# An antibody Fv against a Thermofilum pendens protein

The surface covered by this antibody comprised two helical stretches and the loop between them, on the Metanogen output domain-containing protein of Thermofilum pendens. It presented hydrophobic side chains, exposed backbone and several charges.

Target sequence: MNASFLGSLLKVLYNRLTLTKGQIALASRLLASEVFGPAPESKLTVIDAASKALSYLGLRAEVSIEKGVLTVSLPCPATECVLREICPVPYFVAASVDLLSGVKCYPVQGGNGTVVSLSDGKCTFKLRVYEV

Starting Fv: VH: EVHLLESGGNLVQPGGSLRLSCAASGFTFSGYDMSWVRQAPGKGLEWVSGVFPFGLGTDYADAVKGRFTITRDNSKNTLYLQMNSLRAEDTAIYYCAKFSWRPNDGGFNSWGQGTLVTVSS VL: DIQMTQSPSSLSASVGDRVTITCQASQDITILLAWYQQKPGKAPELRIYDASRLHTGVPSRFSGSGSGTDFTFTISSLQPEDIATYYCQQDWALPWTFGPGTKVDIK

Every structure and every verdict on binding here was a computed prediction, not a measurement. HC and LC mark the antibody's heavy and light chains, each numbered sequentially. Each variant was built on and compared with the template, the best design up to that point.

## 1. HC Ser30Arg and Phe99His

With HC Ser30Arg and Phe99His, predicted affinity fell sharply. Neither original residue, in CDR-H1 and CDR-H3 respectively, had steadily touched the target, and the variant could not be placed reliably. Direct contacts did not explain the loss.

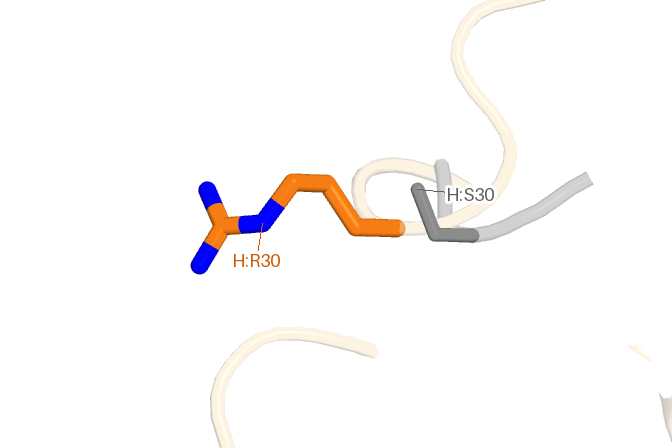
HC Ser30Arg, with the old side chain gray and the new one orange; target residues, blue in the close-ups, are too distant to appear here. In every panel, a dashed line is a polar contact in that particular model; the description keeps to bonds found in a majority of the models.

## 2. LC Leu32Ile

LC Leu32Ile underperformed in silico. The CDR-L1 leucine had rested against target Lys52, whereas the variant's binding mode was uncertain. Isoleucine branches closer to the backbone, which may have spoiled the fit.

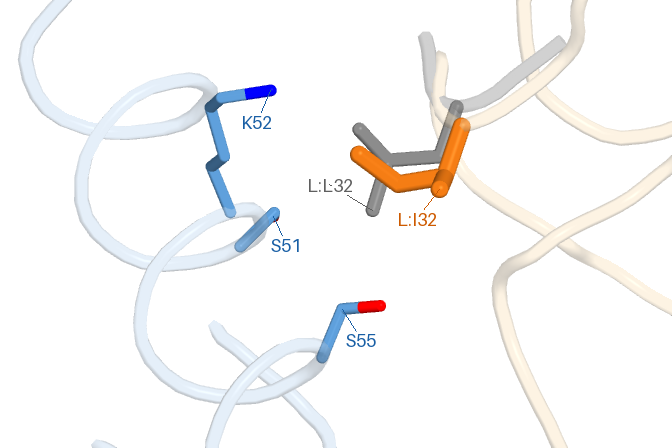
LC Leu32Ile beside target Ser51, Lys52 and Ser55.

## 3. LC Arg53Tyr

LC Arg53Tyr caused a steep fall in predicted affinity. The CDR-L2 arginine had hydrogen-bonded to the backbone of target Ser42. No dependable model of the variant complex emerged, but a rigid, neutral phenol was plausibly a poor replacement for a flexible, charged donor.

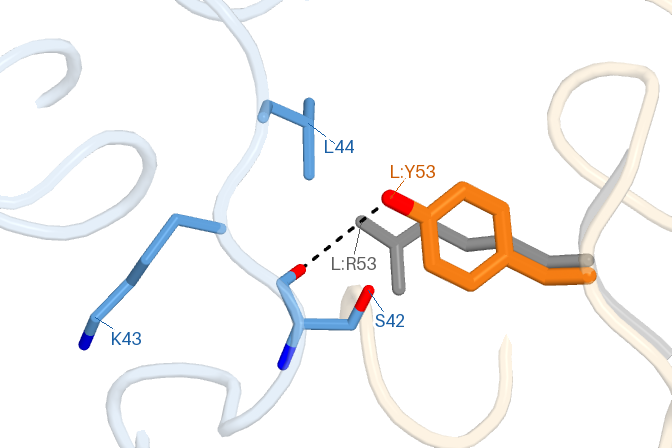
LC Arg53Tyr near target Ser42, Lys43 and Leu44.

## 4. HC Phe54Asn and Arg102Gln

The variant carrying HC Phe54Asn and Arg102Gln underperformed badly in silico. HC Phe54 had lain against target Leu31 and Val35, while HC Arg102 had touched Phe36 and hydrogen-bonded to the backbone of Glu34 and Gly37. The new geometry was unresolved, and reduced hydrophobic surface, a shorter donor or both could have been responsible.

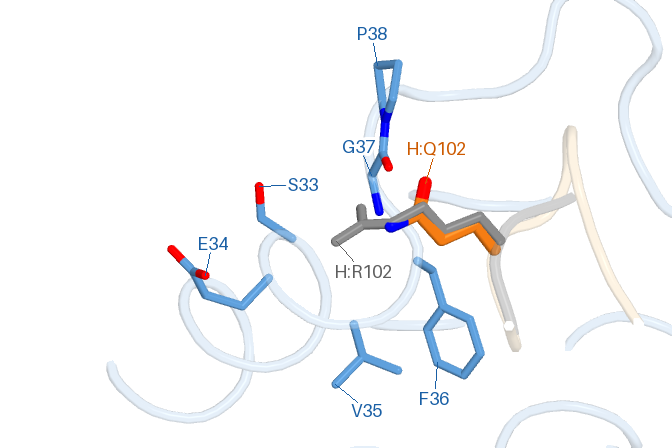
HC Arg102Gln, overlaid on the template's pose, near target Glu34, Phe36 and Gly37.

## 5. LC Arg53Lys

On substitution of LC Arg53 by lysine, predicted affinity dropped heavily. The complex could not be modelled with confidence, although the positive charge remained. Together with the tyrosine result, this suggested that the bond to the target Ser42 backbone depended on arginine's reach or its planar guanidinium group.

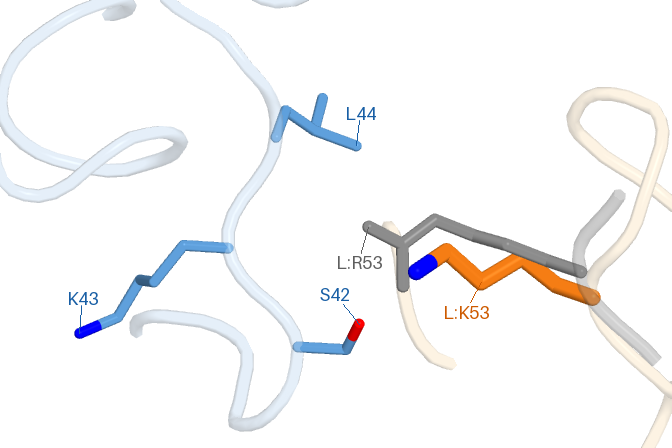
LC Arg53Lys near target Ser42, Lys43 and Leu44.

## 6. HC Trp101Ile and LC Arg53Leu

Combining HC Trp101Ile with LC Arg53Leu lowered predicted affinity greatly. The CDR-H3 tryptophan had spanned target Val35, Phe36, Ser55 and Tyr56, a breadth isoleucine was unlikely to cover. Leucine, meanwhile, had no side-chain donor for target Ser42. The variant found no convincing orientation, and the two effects could not be separated.

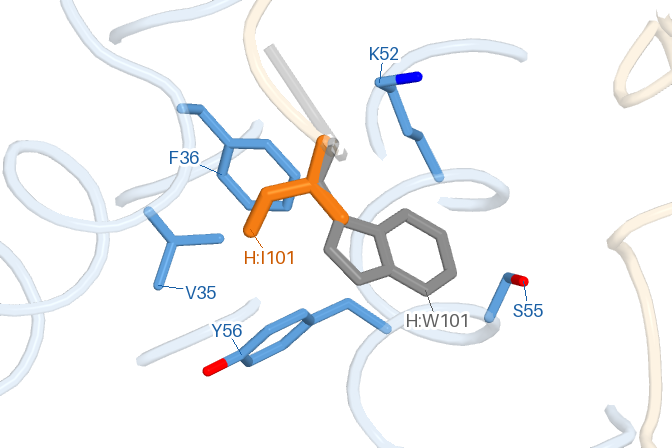
HC Trp101Ile, overlaid on the template's pose, among target Val35, Phe36, Ser55 and Tyr56.

## 7. HC Asn104Ser and LC Arg53Lys

HC Asn104Ser with LC Arg53Lys fell far short of the template in silico. HC Asn104 had touched target Pro40, and the variant's contacts were indeterminate. Because the lysine alone had produced a large loss, little could be learned about the serine.

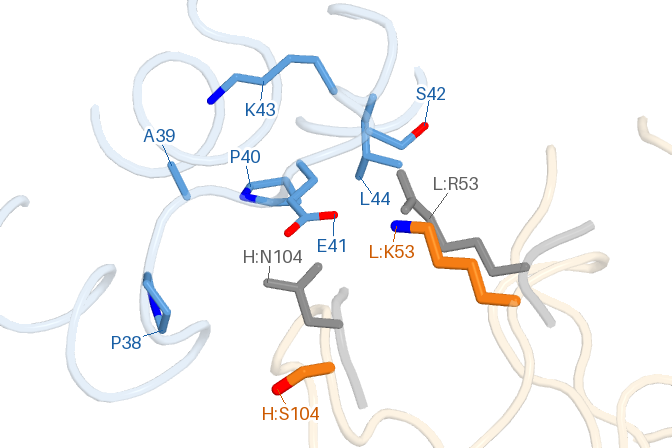
HC Asn104Ser and LC Arg53Lys along the target loop from Pro38 to Leu44.

## 8. LC Leu32Phe

Predicted affinity fell a long way with LC Leu32Phe. No trustworthy pose was obtained, but the ring may have been too bulky for leucine's place against target Lys52. With isoleucine also disfavored, shape appeared to matter beyond hydrophobicity.

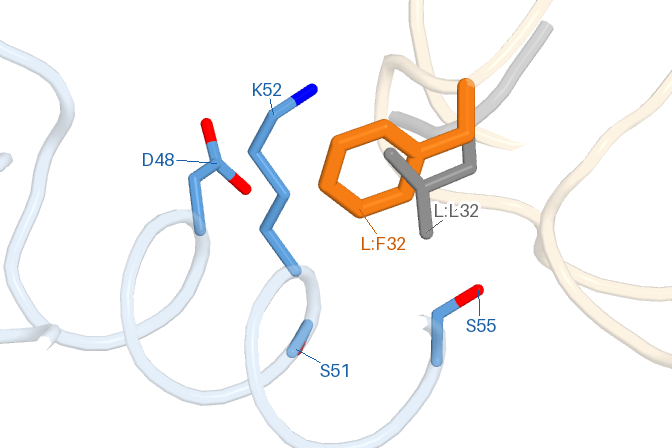
LC Leu32Phe beside target Asp48, Ser51, Lys52 and Ser55.

## 9. HC Leu56Phe and LC Asp50Tyr

Together, HC Leu56Phe and LC Asp50Tyr underperformed severely in silico. HC Leu56 had contacted target Tyr56, and LC Asp50 had formed a salt bridge with target Lys52. The variant's placement was doubtful. Removing the charge was a plausible cause, though crowding by either ring was also possible.

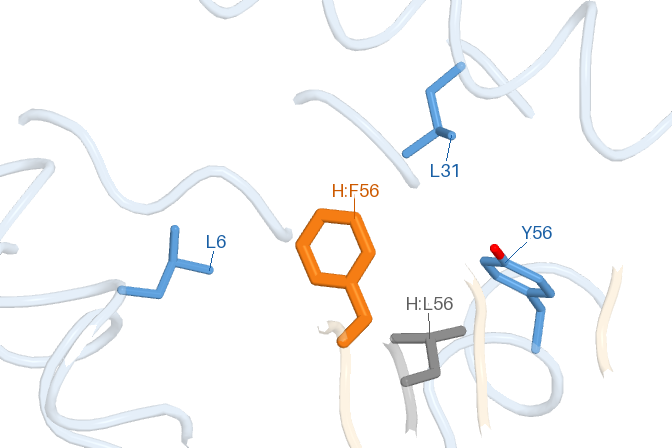
HC Leu56Phe near target Leu6, Leu31 and Tyr56.

## 10. LC Ile31Tyr and Asp50Asn

A large decline in predicted affinity followed LC Ile31Tyr and Asp50Asn. The isoleucine had leaned on target Asp48, and the new contacts could not be assigned. Asparagine kept aspartate's size but could not form the salt bridge to target Lys52. That again implicated the charge, without clearing the bulky tyrosine.

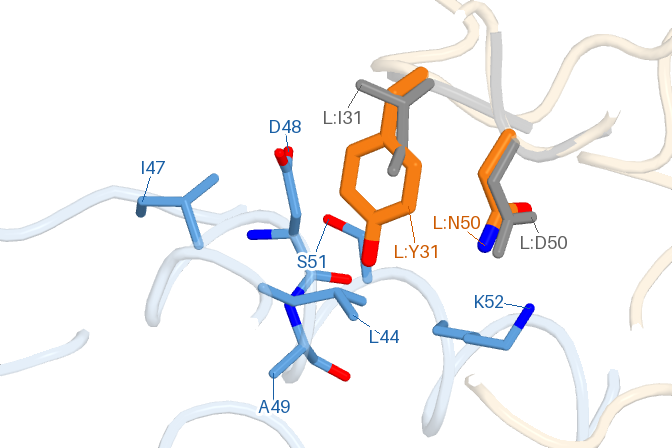
LC Ile31Tyr and Asp50Asn, overlaid on the template's pose, near target Leu44, Asp48 and Lys52.

## 11. HC Phe52Arg

With HC Phe52Arg, predicted affinity rose sharply. The CDR-H2 phenylalanine had made no lasting target contact, whereas arginine lay against target Tyr56 and hydrogen-bonded to its backbone. A long donor apparently reached a carbonyl near the helix end, where such groups often lack partners. This variant became the template.

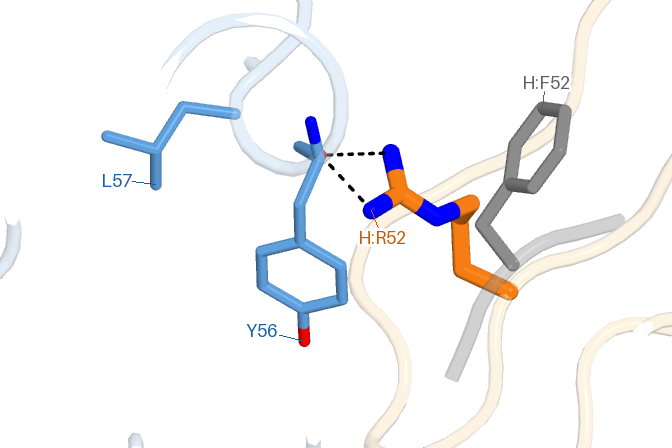
HC Phe52Arg beside target Tyr56 and Leu57.

## 12. HC Asn104Arg and LC Trp92Phe

The pair HC Asn104Arg and LC Trp92Phe outperformed the template in silico. HC Asn104 had touched target Pro40 and bonded to the Pro38 backbone; arginine instead lay on Pro38 and bonded to the Ala39 backbone. LC Phe92 gave up tryptophan's packing on target Ser51 and Ser55 but kept its own backbone hydrogen bond to Ser55.

Elsewhere, LC Gln27 and Thr30 gained hydrogen bonds to target Arg60 and Ser51 respectively, and LC Leu32 met Ser51, while HC Trp101 lost a backbone bond to target Lys52. The smaller ring may have let CDR-L1 settle closer, but neither substitution could be credited alone. Both were carried forward.

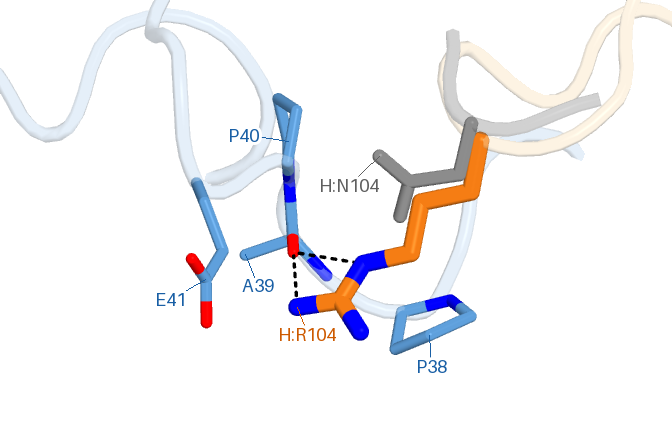
HC Asn104Arg beside target Pro38, Ala39 and Pro40.

## 13. HC Arg104Tyr and LC Ile31Phe

Introducing HC Arg104Tyr and LC Ile31Phe reduced predicted affinity drastically. The arginine had engaged target Pro38 and Ala39, and the isoleucine had touched target Leu44 and Asp48. Either ring might have fitted poorly, but the model was too uncertain to say which.

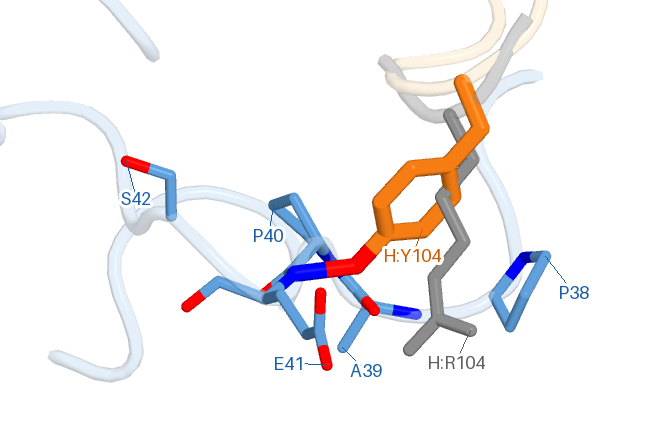
HC Arg104Tyr along the target loop from Pro38 to Ser42.

## 14. HC Pro103Ala and LC Leu94Gly

Predicted affinity rose with HC Pro103Ala and LC Leu94Gly. The proline had packed against target Phe36, Pro40 and Leu100. Alanine kept only the Pro40 packing but added a backbone-to-backbone hydrogen bond with Phe36, possibly through the amide hydrogen that proline lacks.

LC position 94 made no persistent target contact in either form, though glycine could have acted indirectly. LC Arg53 gained packing on target Ser42, while the LC Leu32 contact with target Ser51 and the LC Asp91 backbone bond to target Ser55 disappeared. The pair entered the template, their separate contributions unknown.

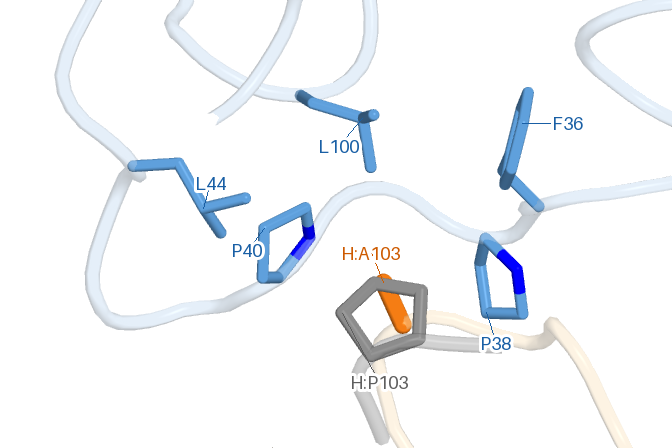
HC Pro103Ala near target Phe36, Pro40 and Leu100.

## 15. HC Arg52Lys and Arg104Asn

HC Arg52Lys with Arg104Asn left predicted affinity essentially unchanged. Lysine preserved the bond to the target Tyr56 backbone. Asparagine exchanged arginine's contacts for a bond to the target Pro38 backbone and packing on Pro40. Both sites thus seemed to accept more than one donor, and the template was retained.

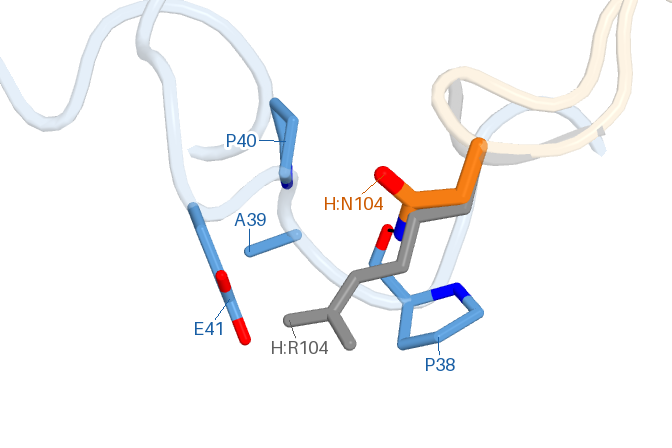
HC Arg104Asn beside target Pro38, Ala39 and Pro40.

## 16. HC Gly55Ser and LC Ile31Val

The variant with HC Gly55Ser and LC Ile31Val roughly matched the template in silico. The glycine had only grazed target Met1, and serine found no regular partner. Valine kept the contact with target Asp48 but no longer reached Leu44, which suggested that the latter contributed little. Neither substitution was kept.

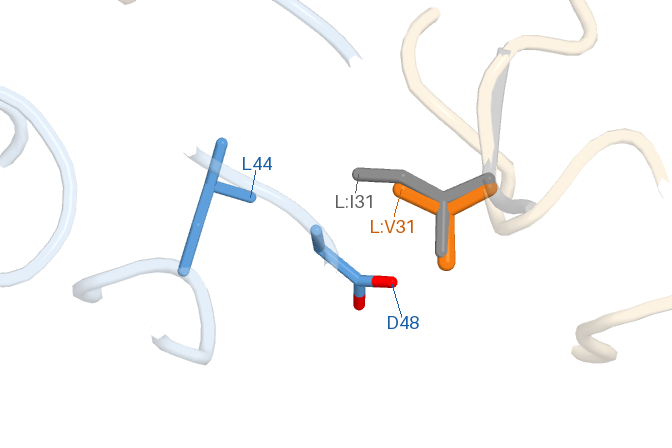
LC Ile31Val beside target Leu44 and Asp48.

## 17. HC Arg52Lys and LC Ile31Phe

When HC Arg52Lys was paired with LC Ile31Phe, predicted affinity fell. The lysine again bonded to the target Tyr56 backbone. Phenylalanine kept the contacts with target Leu44 and Asp48 and added one with target Lys52, but LC Arg53 lost its packing on target Ser42. Since the lysine had been tolerated in variant 15, the ring was the likelier cause despite its extra contact.

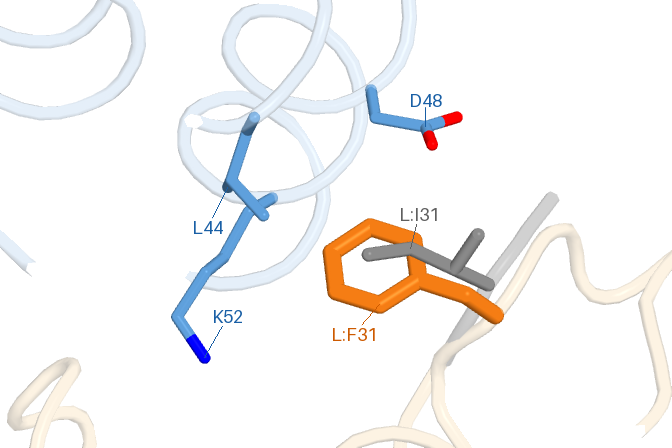
LC Ile31Phe among target Leu44, Asp48 and Lys52.

## What the target favored

Variant 14 was the best design and far outperformed the starting Fv in silico. It carried HC Phe52Arg, Pro103Ala and Asn104Arg, with LC Trp92Phe and Leu94Gly.

Final Fv: VH: EVHLLESGGNLVQPGGSLRLSCAASGFTFSGYDMSWVRQAPGKGLEWVSGVRPFGLGTDYADAVKGRFTITRDNSKNTLYLQMNSLRAEDTAIYYCAKFSWRARDGGFNSWGQGTLVTVSS VL: DIQMTQSPSSLSASVGDRVTITCQASQDITILLAWYQQKPGKAPELRIYDASRLHTGVPSRFSGSGSGTDFTFTISSLQPEDIATYYCQQDFAGPWTFGPGTKVDIK

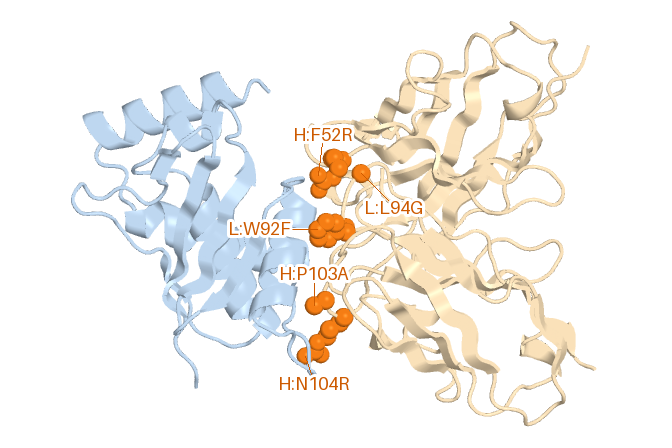
The final complex, with the target pale blue, the antibody pale orange and the side chains that differ from the start as orange spheres.

The predictions favored hydrogen bonds to the target's exposed backbone. Arginine at HC 52 supplied one to Tyr56 and gave the only gain traced to a single substitution, though lysine appeared serviceable there. HC Arg102 engaged Glu34 and Gly37, HC Ala103 paired with Phe36, and arginine or asparagine at HC 104 reached the adjoining loop. At LC 53, facing Ser42, arginine was strongly preferred over lysine or tyrosine.

Around these bonds, the best model placed the broad ring of HC Trp101 over target Val35, Phe36, Ser55 and Tyr56, and set LC Asp50 and Leu32 against target Lys52. LC Gln27, Thr30 and the backbone of Phe92 added polar contacts with target Arg60, Ser51 and Ser55 respectively.

The predictions disfavored isoleucine or phenylalanine at LC 32. On the weaker evidence of paired substitutions, they also argued for a small aliphatic residue rather than a ring at LC 31, and against neutralizing LC Asp50 or shrinking HC Trp101 or Arg102.